# Nanobody mutations against a DUF2188 domain-containing protein

The target is a DUF2188 domain-containing protein from unclassified Planctomycetota: MAERATYHVVTGEGAGWNVTQENSGQVVGSHRTKTEAILQGRDLARTHEYCLLVVHDRQGGLEKQYTYGRHPRPSPASNSGE

The starting nanobody, numbered sequentially along its chain, is: EVQLVESGGGLVQPGGSLRLSCAASGRFSSLRTMGWFRQAPGKGRELVASILLGVRGRYYPDSVEGRFTISRDNAKRMVYLQMNSLRAEDTAVYYCAASRSYDVRGEYDYWGQGTQVTVSS

Computed backbone of the complex, before any changes:
């Protein structure tokens, strides 16, 4: 089974925002605005076959989830273009 | 399936401290959020702390901010609630809860049986 990549947009230093990789906690980008963090997160997510971008509010609540790509199947349907 | 077991409740004087523990078993890898709720007699269930399991993030309502601290140890499948400066209004049954969603203030899927905390002279 292919593993889904997941990135989070969470608060960073001061009023800033970070894009972080789930589980590792690696900060892959720091931005002054949430919009900039979301745009980087979308660009990163689109480099993956199957990826989730989770956007949080300043209190850690869920604001939005974006799914990019699709879960690869173990027996791909080659004639259907998948 | 996930099972949650709380421990650490008891009787404490005002101003005192208690540490609650929650042990999770079963499909822990499916969980994204864990938290603590409380319910006093005749009142609704109230979220008092929650934590994201896969990234940094914690939430506290104003009523406990600065007095309660949630923490986690994913390797041991444990979540803790440190309660300091306890007051009579903190008296309640405390429940550990877990969710498969990333919404720390959303609905929770799994619940423990509860542990009684009583703050009294």
């Amino acid at each position: 089974m292919a593993e889904r990549a997941t990135y989070h947009v969470v608060t960073g230093e001061g009023a800033g925002w970070n894009v972080t990789q789930e589980n590792s906690g690696q900060v892959v980008g720091s931005h002054r605005t949430k919009t900039e963090a979301i745009l980087q997160g979308r660009d990163l997510a689109r480099t993956h076959e199957y990826c989730l971008l989770v956007v949080h509010d300043r209190q850690g609540g869920l604001e939005k989830q974006y799914t990019y790509g699709r879960h690869p199947r173990p027996s791909p349907a080659s004639n259907s273009g998948e | 399936e996930v099972q949650l077991v709380e421990s650490g409740g008891g009787l404490v004087q005002p101003g005192g401290s208690l540490r609650l523990s929650c042990a999770a078993s079963g499909r822990f890898s499916s969980l994204r959020t864990m938290g603590w709720f409380r319910q006093a007699p005749g009142k609704g269930r109230e979220l008092v702390a929650s934590i994201l399991l896969g990234v940094r993030g914690r939430y506290y309502p104003d009523s406990v901010e600065g007095r309660f601290t949630i923490s986690r140890d994913n390797a041991k499948r444990m979540v803790y609630l440190q309660m300091n400066s306890l007051r009579a209004e903190d008296t309640a049954v405390y429940y550990c809860a877990a969710s498969r969603s990333y919404d720390v203030r959303g609905e929770y899927d799994y619940w423990g049986q509860g542990t009684q905390v009583t703050v009294s002279s």

All structures and binding effects here are computational predictions, not experimental measurements.

## Charges in CDR1 and CDR3

The first design combines Arg32→Tyr in CDR1 with Asp103→Gly and Arg105→Asp in CDR3. The modeled complex suggests much looser binding than for the starting nanobody, which remains the running best. Originally, Arg32 sits near the target's like-charged Arg4, Asp103 rests against its Leu62, and Arg105 forms a salt bridge with its Asp57. The variant has no reliable pose. Putting an acid opposite Asp57 is a plausible cause, though any of the three mutations could contribute.

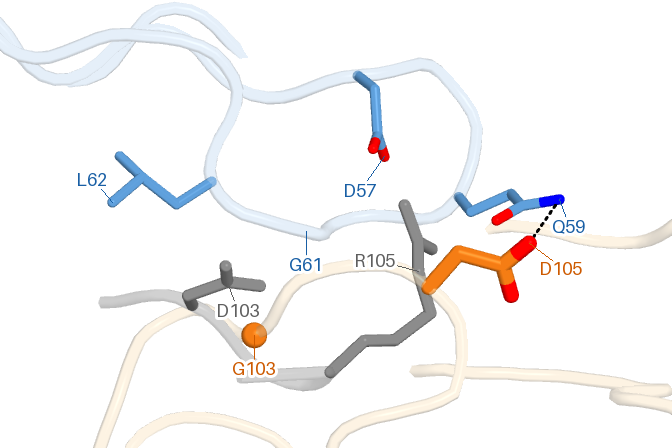
Asp103→Gly and Arg105→Asp near the target's Asp57, Gln59, Gly61 and Leu62, with old side chains gray, new ones orange and target residues blue. Throughout, dashed lines are the polar contacts of just the one model drawn; some don't hold up in repeat predictions, and the text doesn't count them.

## CDR2 beside the target's His8 and Asn23

Per the model, Val55→Asn in CDR2 probably lowers affinity sharply, so the running best stands. Valine packs against His8 on a target strand, whereas the asparagine variant cannot be placed with confidence. The likely lesson is that this spot needs a nonpolar surface, since a polar amide is costly to shield from water.

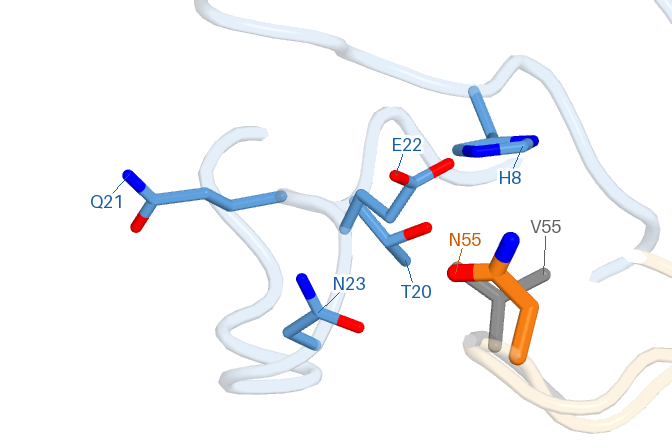
Val55→Asn, laid onto the earlier design's pose, near the target's His8, Thr20, Glu22 and Asn23.

Introducing Gly54→Ser next door lowers predicted affinity, and the mutation is dropped. Gly54 makes a backbone-to-backbone hydrogen bond with the target's Asn23, and with serine the pose becomes uncertain. Perhaps a small side chain disturbs that close approach without offering much packing in return.

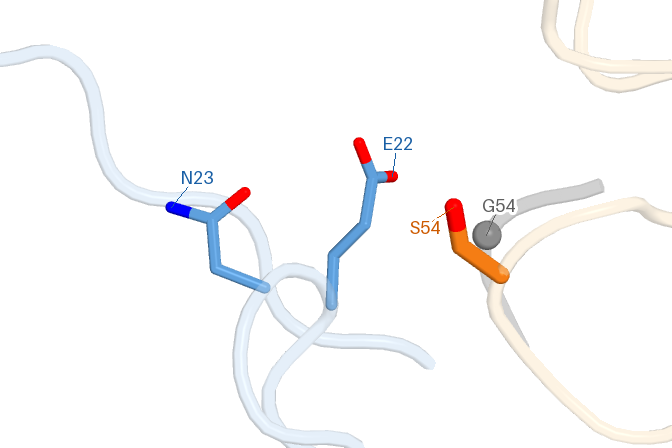
Gly54→Ser beside the target's Glu22 and Asn23.

## CDR3 and CDR2 across the target's strands and loops

Calculations indicate that Tyr102→Arg in CDR3 favors complex formation, making this design the running best. Tyrosine lies against the target's His8, Val54 and Glu22 and hydrogen-bonds to Glu22. Arginine keeps the His8 and Val54 packing and forms a salt bridge with Glu22, so it seems to supply both a long packing surface and a complementary charge. Elsewhere, the binder's Tyr59 gains contact with the target's Gly60, and Asp103 with its Gly61.

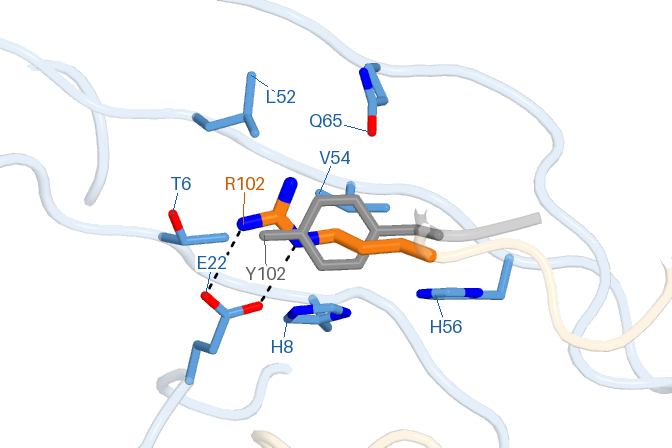
Tyr102→Arg among the target's His8, Glu22, Val54 and neighboring residues.

The variant with Leu52→Asp in CDR2, Arg102→Ile and Arg105→His shows far poorer predicted binding and is set aside. In the running best, the binder's Leu52 touches the target's His56, while the arginines pair with its Glu22 and Asp57. No dependable pose emerges for the variant. Replacing a hydrophobic contact with an acid and removing the salt-bridging arginines could each be damaging.

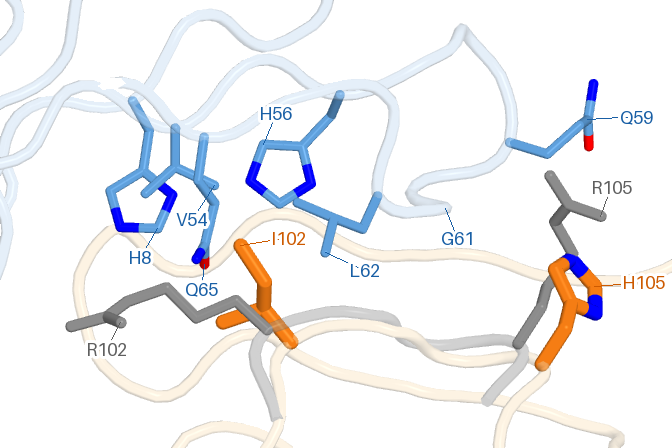
Arg102→Ile and Arg105→His, laid onto the earlier design's pose, near the target's His8, Val54, His56, Gln59 and Leu62.

With Tyr59→Phe in CDR2 and Val104→Asn in CDR3, the modeled complex suggests much looser binding, and the running best is unchanged. Phe59 still packs on the target's Gln59 and Gly60 but loses tyrosine's contact with Arg58. Asn104 trades valine's packing on Gly60 for hydrogen bonds to the backbone of Gly60 and Leu62, and both it and Arg105 now touch the target's Gly61. These contacts look reasonable and do not explain so large a drop.

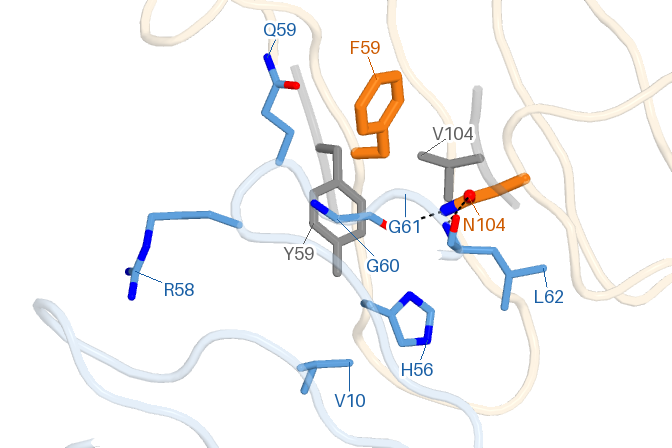
Tyr59→Phe and Val104→Asn along the target's Arg58, Gln59, Gly60, Gly61 and Leu62.

The next design pairs Gly54→Tyr with Val104→Asn. Per the model, this probably boosts affinity, and both mutations enter the running best. Tyr54 packs against the target's Asn23 in place of glycine's backbone hydrogen bond. Asn104 keeps valine's contact with Gly60 and hydrogen-bonds to the backbone of Gln59 and Gly61, a sensible use of an amide against a glycine-rich target loop.

The pose also shifts. The binder's Arg32, Leu52 and Val55 gain packing on the target's Glu22, Gly60 and Val10, respectively, while the Tyr59–Gly60 and Asp103–Gly61 contacts disappear. This comparison alone cannot divide the credit between the two mutations.

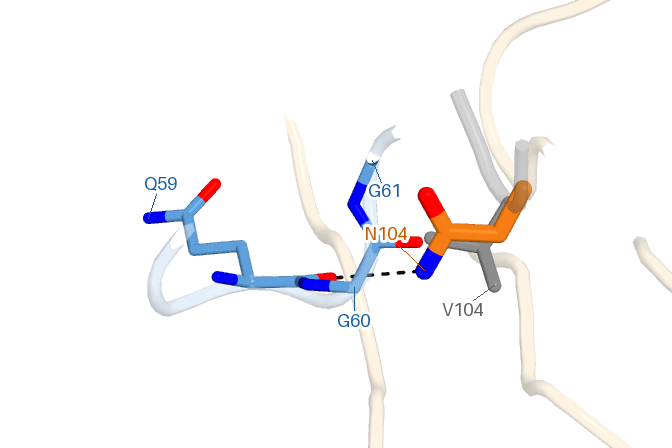
Val104→Asn beside the target's Gln59, Gly60 and Gly61.

Introducing Tyr54→Ala, Asp103→Glu and Arg105→Phe greatly lowers predicted affinity, so none is kept. The mutations remove the ring lying against the target's Asn23, lengthen the acid that hydrogen-bonds to its Leu62 backbone, and eliminate the charged partner of its Asp57. With so much altered and no trustworthy pose, I can't single out a cause.

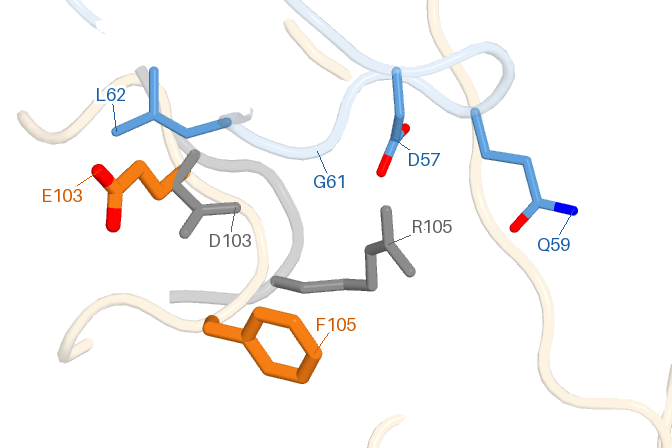
Arg105→Phe and Asp103→Glu, laid onto the earlier design's pose, near the target's Asp57, Gln59, Gly61 and Leu62.

Calculations indicate that Arg102→Phe with Asn104→Met strongly disfavors complex formation, leaving the running best in place. Arg102 had packed on the target's Thr6, His8 and Val54 while pairing with Glu22, and Asn104 had bonded to the target's loop backbone. The variant's pose is unresolved. Neither new side chain can donate those hydrogen bonds, so added hydrophobic surface appears to be a poor substitute.

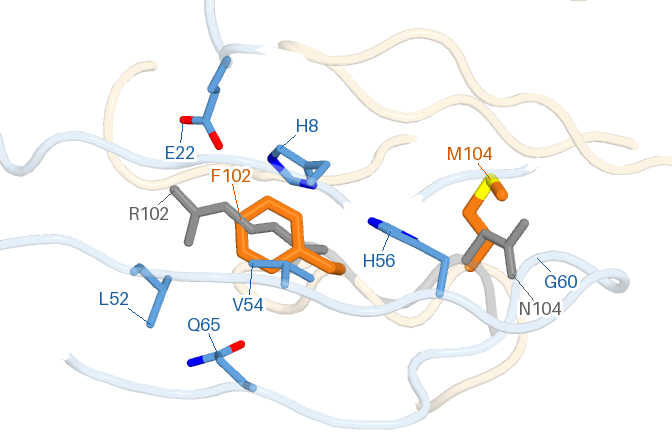
Arg102→Phe and Asn104→Met near the target's His8, Glu22, Val54, His56 and Gly60.

## CDR2 along the target's His56 and Asn23

The Leu52→Val variant shows much poorer predicted binding and is not carried forward. The binder's leucine spans the target's His56 and Gly60, whereas valine yields no convincing pose. Valine is also hydrophobic, but it is shorter and branches closer to the backbone, so reach and shape probably matter here.

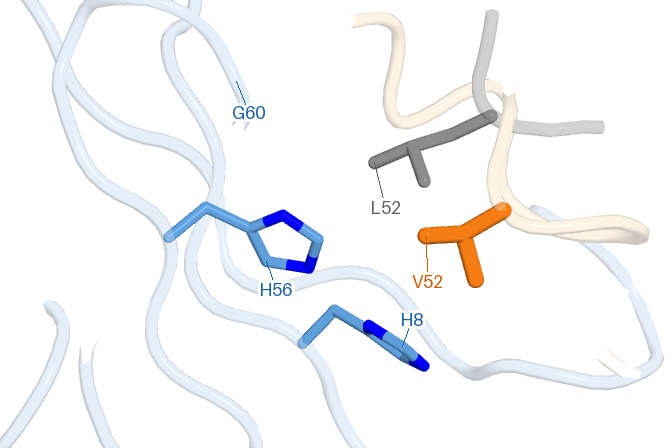
The binder's Leu52→Val near the target's His8, His56 and Gly60.

For the reversion Tyr54→Gly, the modeled complex suggests far looser binding, so tyrosine stays. Glycine recovers its backbone hydrogen bond with the target's Asn23, but the pose moves. Arg32 loses its packing and salt bridge with the target's Glu22, and the binder's Leu52 leaves Gly60. This design isolates Tyr54: with Asn104 present, the ring seems to support a pose that benefits other binder residues.

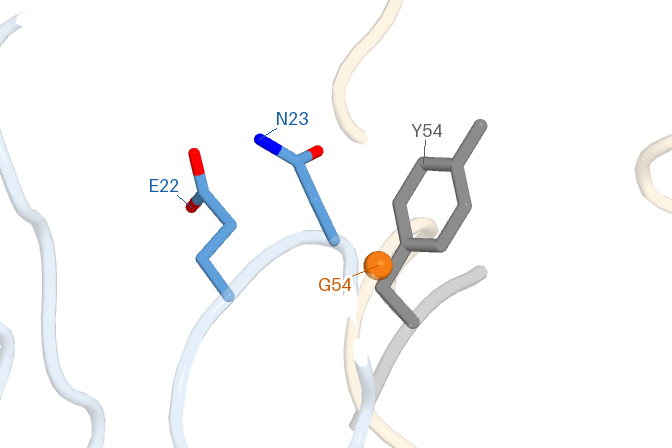
Tyr54→Gly beside the target's Glu22 and Asn23.

Per the model, Tyr54→Arg with Asn104→Val probably lowers affinity, and the running best holds. Arg54 packs on the target's Glu22 and Asn23 and hydrogen-bonds to Asn23, including backbone to backbone. Val104 still touches Gly60 but cannot make asparagine's side-chain hydrogen bonds. In the shifted pose, Val55 swaps the target's Val10 for Glu22 and Asp103 gains Gly61, while Arg32 and Leu52 lose their packing on Glu22 and Gly60. The new contacts apparently do not make up for the losses.

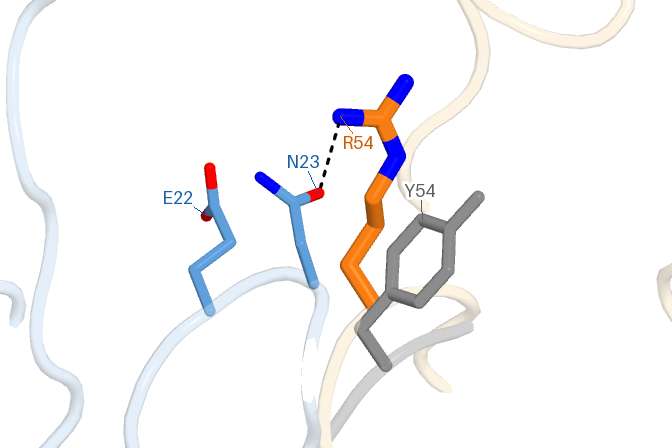
Tyr54→Arg beside the target's Glu22 and Asn23.

## Aromatic residues and the edge of the interface

Introducing Phe28→Tyr in CDR1, Tyr59→Phe in CDR2 and Tyr108→Phe in CDR3 raises predicted affinity, and all three join the running best. Positions 28 and 108 make no steady contact with the target before or after, and Phe59 packs on the target's Gln59 just as tyrosine did. The contacts do not account for the gain. Tyr59→Phe and Asn104 also appeared together in an earlier, much poorer design, so their effect seems to depend on the surrounding sequence.

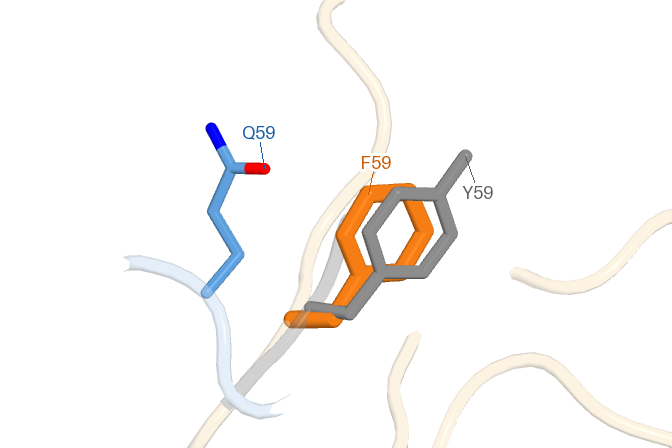
The binder's Tyr59→Phe against the target's Gln59.

Calculations indicate that Arg56→Gly in CDR2 with Arg102→Tyr strongly disfavors complex formation, so both arginines stay. Arg56 only grazes the target strand from Val10 to Glu13, and glycine makes no lasting contact. Tyr102 keeps the His8 and Val54 packing and hydrogen-bonds to the target's Arg4 and Glu22, but the salt bridge is gone.

The binder's Arg32 again sits near the like-charged Arg4, and Asp103 loses its bond to the Leu62 backbone, although Asn104 gains one to Gly60. The result fits the earlier preference for arginine at 102, but losing Arg56 may also contribute.

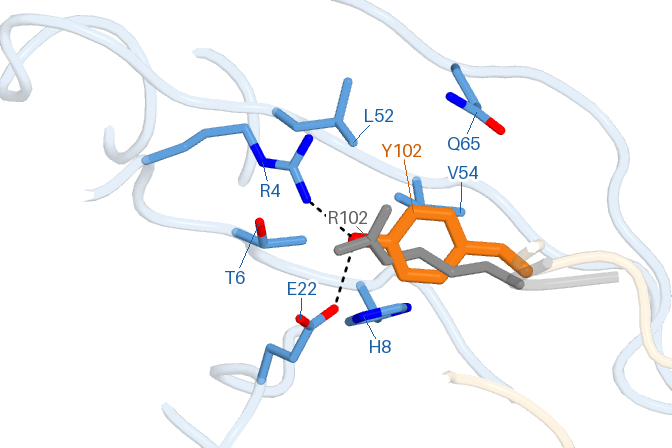
Arg102→Tyr among the target's Arg4, Thr6, His8, Glu22 and Val54.

The variant combining Arg56→Val and Gly57→Arg in CDR2 with Arg102→Gly shows far poorer predicted binding and is discarded. Arg56 is peripheral, and Gly57 only brushes the target's Gln59 and Gly60. No reliable pose is found. Losing all of Arg102's packing and charge is the obvious suspect, though a bulky residue at 57 could also interfere.

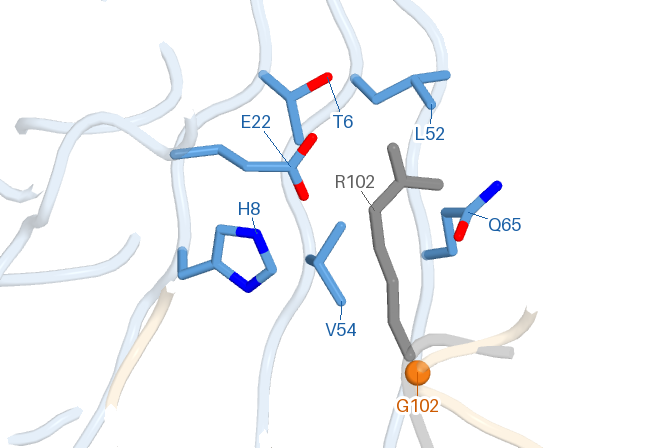
Arg102→Gly, laid onto the earlier design's pose, near the target's Thr6, His8, Glu22 and Val54.

## CDR3 against the target's Leu62

With Asp103→Ala alone, the modeled complex suggests much looser binding, and aspartate is retained. Asp103 packs against the target's Leu62 and hydrogen-bonds to its backbone, while the alanine variant has no well-defined pose. A short carboxylate is well suited to accepting a bond from a backbone NH, which a methyl group cannot do, and that may explain the loss.

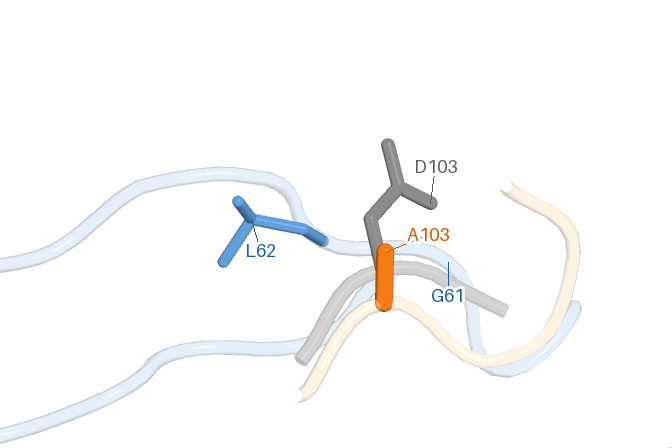
Asp103→Ala beside the target's Gly61 and Leu62.

## The whole interface

The overall best design carries Phe28→Tyr, Gly54→Tyr, Tyr59→Phe, Tyr102→Arg, Val104→Asn and Tyr108→Phe. It has a confidently modeled interface and is predicted to bind far better than the starting nanobody.

Its sequence is: EVQLVESGGGLVQPGGSLRLSCAASGRYSSLRTMGWFRQAPGKGRELVASILLYVRGRFYPDSVEGRFTISRDNAKRMVYLQMNSLRAEDTAVYYCAASRSRDNRGEFDYWGQGTQVTVSS

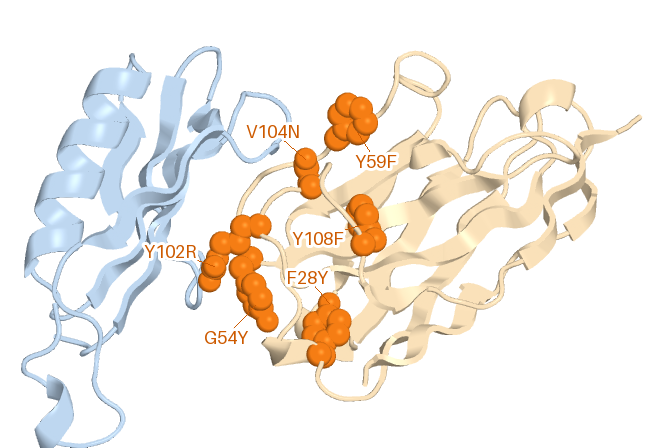
The whole final complex, with the target pale blue, the binder pale orange and side chains that differ from the start as orange spheres.

The predictions favor positive charges opposite the target's acids. Arg102 pairs with Glu22 while lying across His8 and Val54, Arg32 also pairs with Glu22, and Arg105 meets Asp57. Along the target's Gln59–Leu62 backbone, they favor short polar side chains, Asp103 and Asn104. Of these five positions, only 102 and 103 have support from single mutations.

In CDR2, the predictions favor well-fitted packing: leucine at 52 against the target's His56 and Gly60, and valine at 55 against its His8, Val10 and Thr20. They also favor tyrosine at 54, which rests on the target's Glu22 in the final model. An aromatic ring at 59 covers its Gln59, with no clear case for or against the hydroxyl.

The changes to avoid, according to these predictions, are shortening Leu52, making position 55 polar, shrinking Tyr54, trimming Asp103 to alanine, and giving up the arginines at 102 and 105.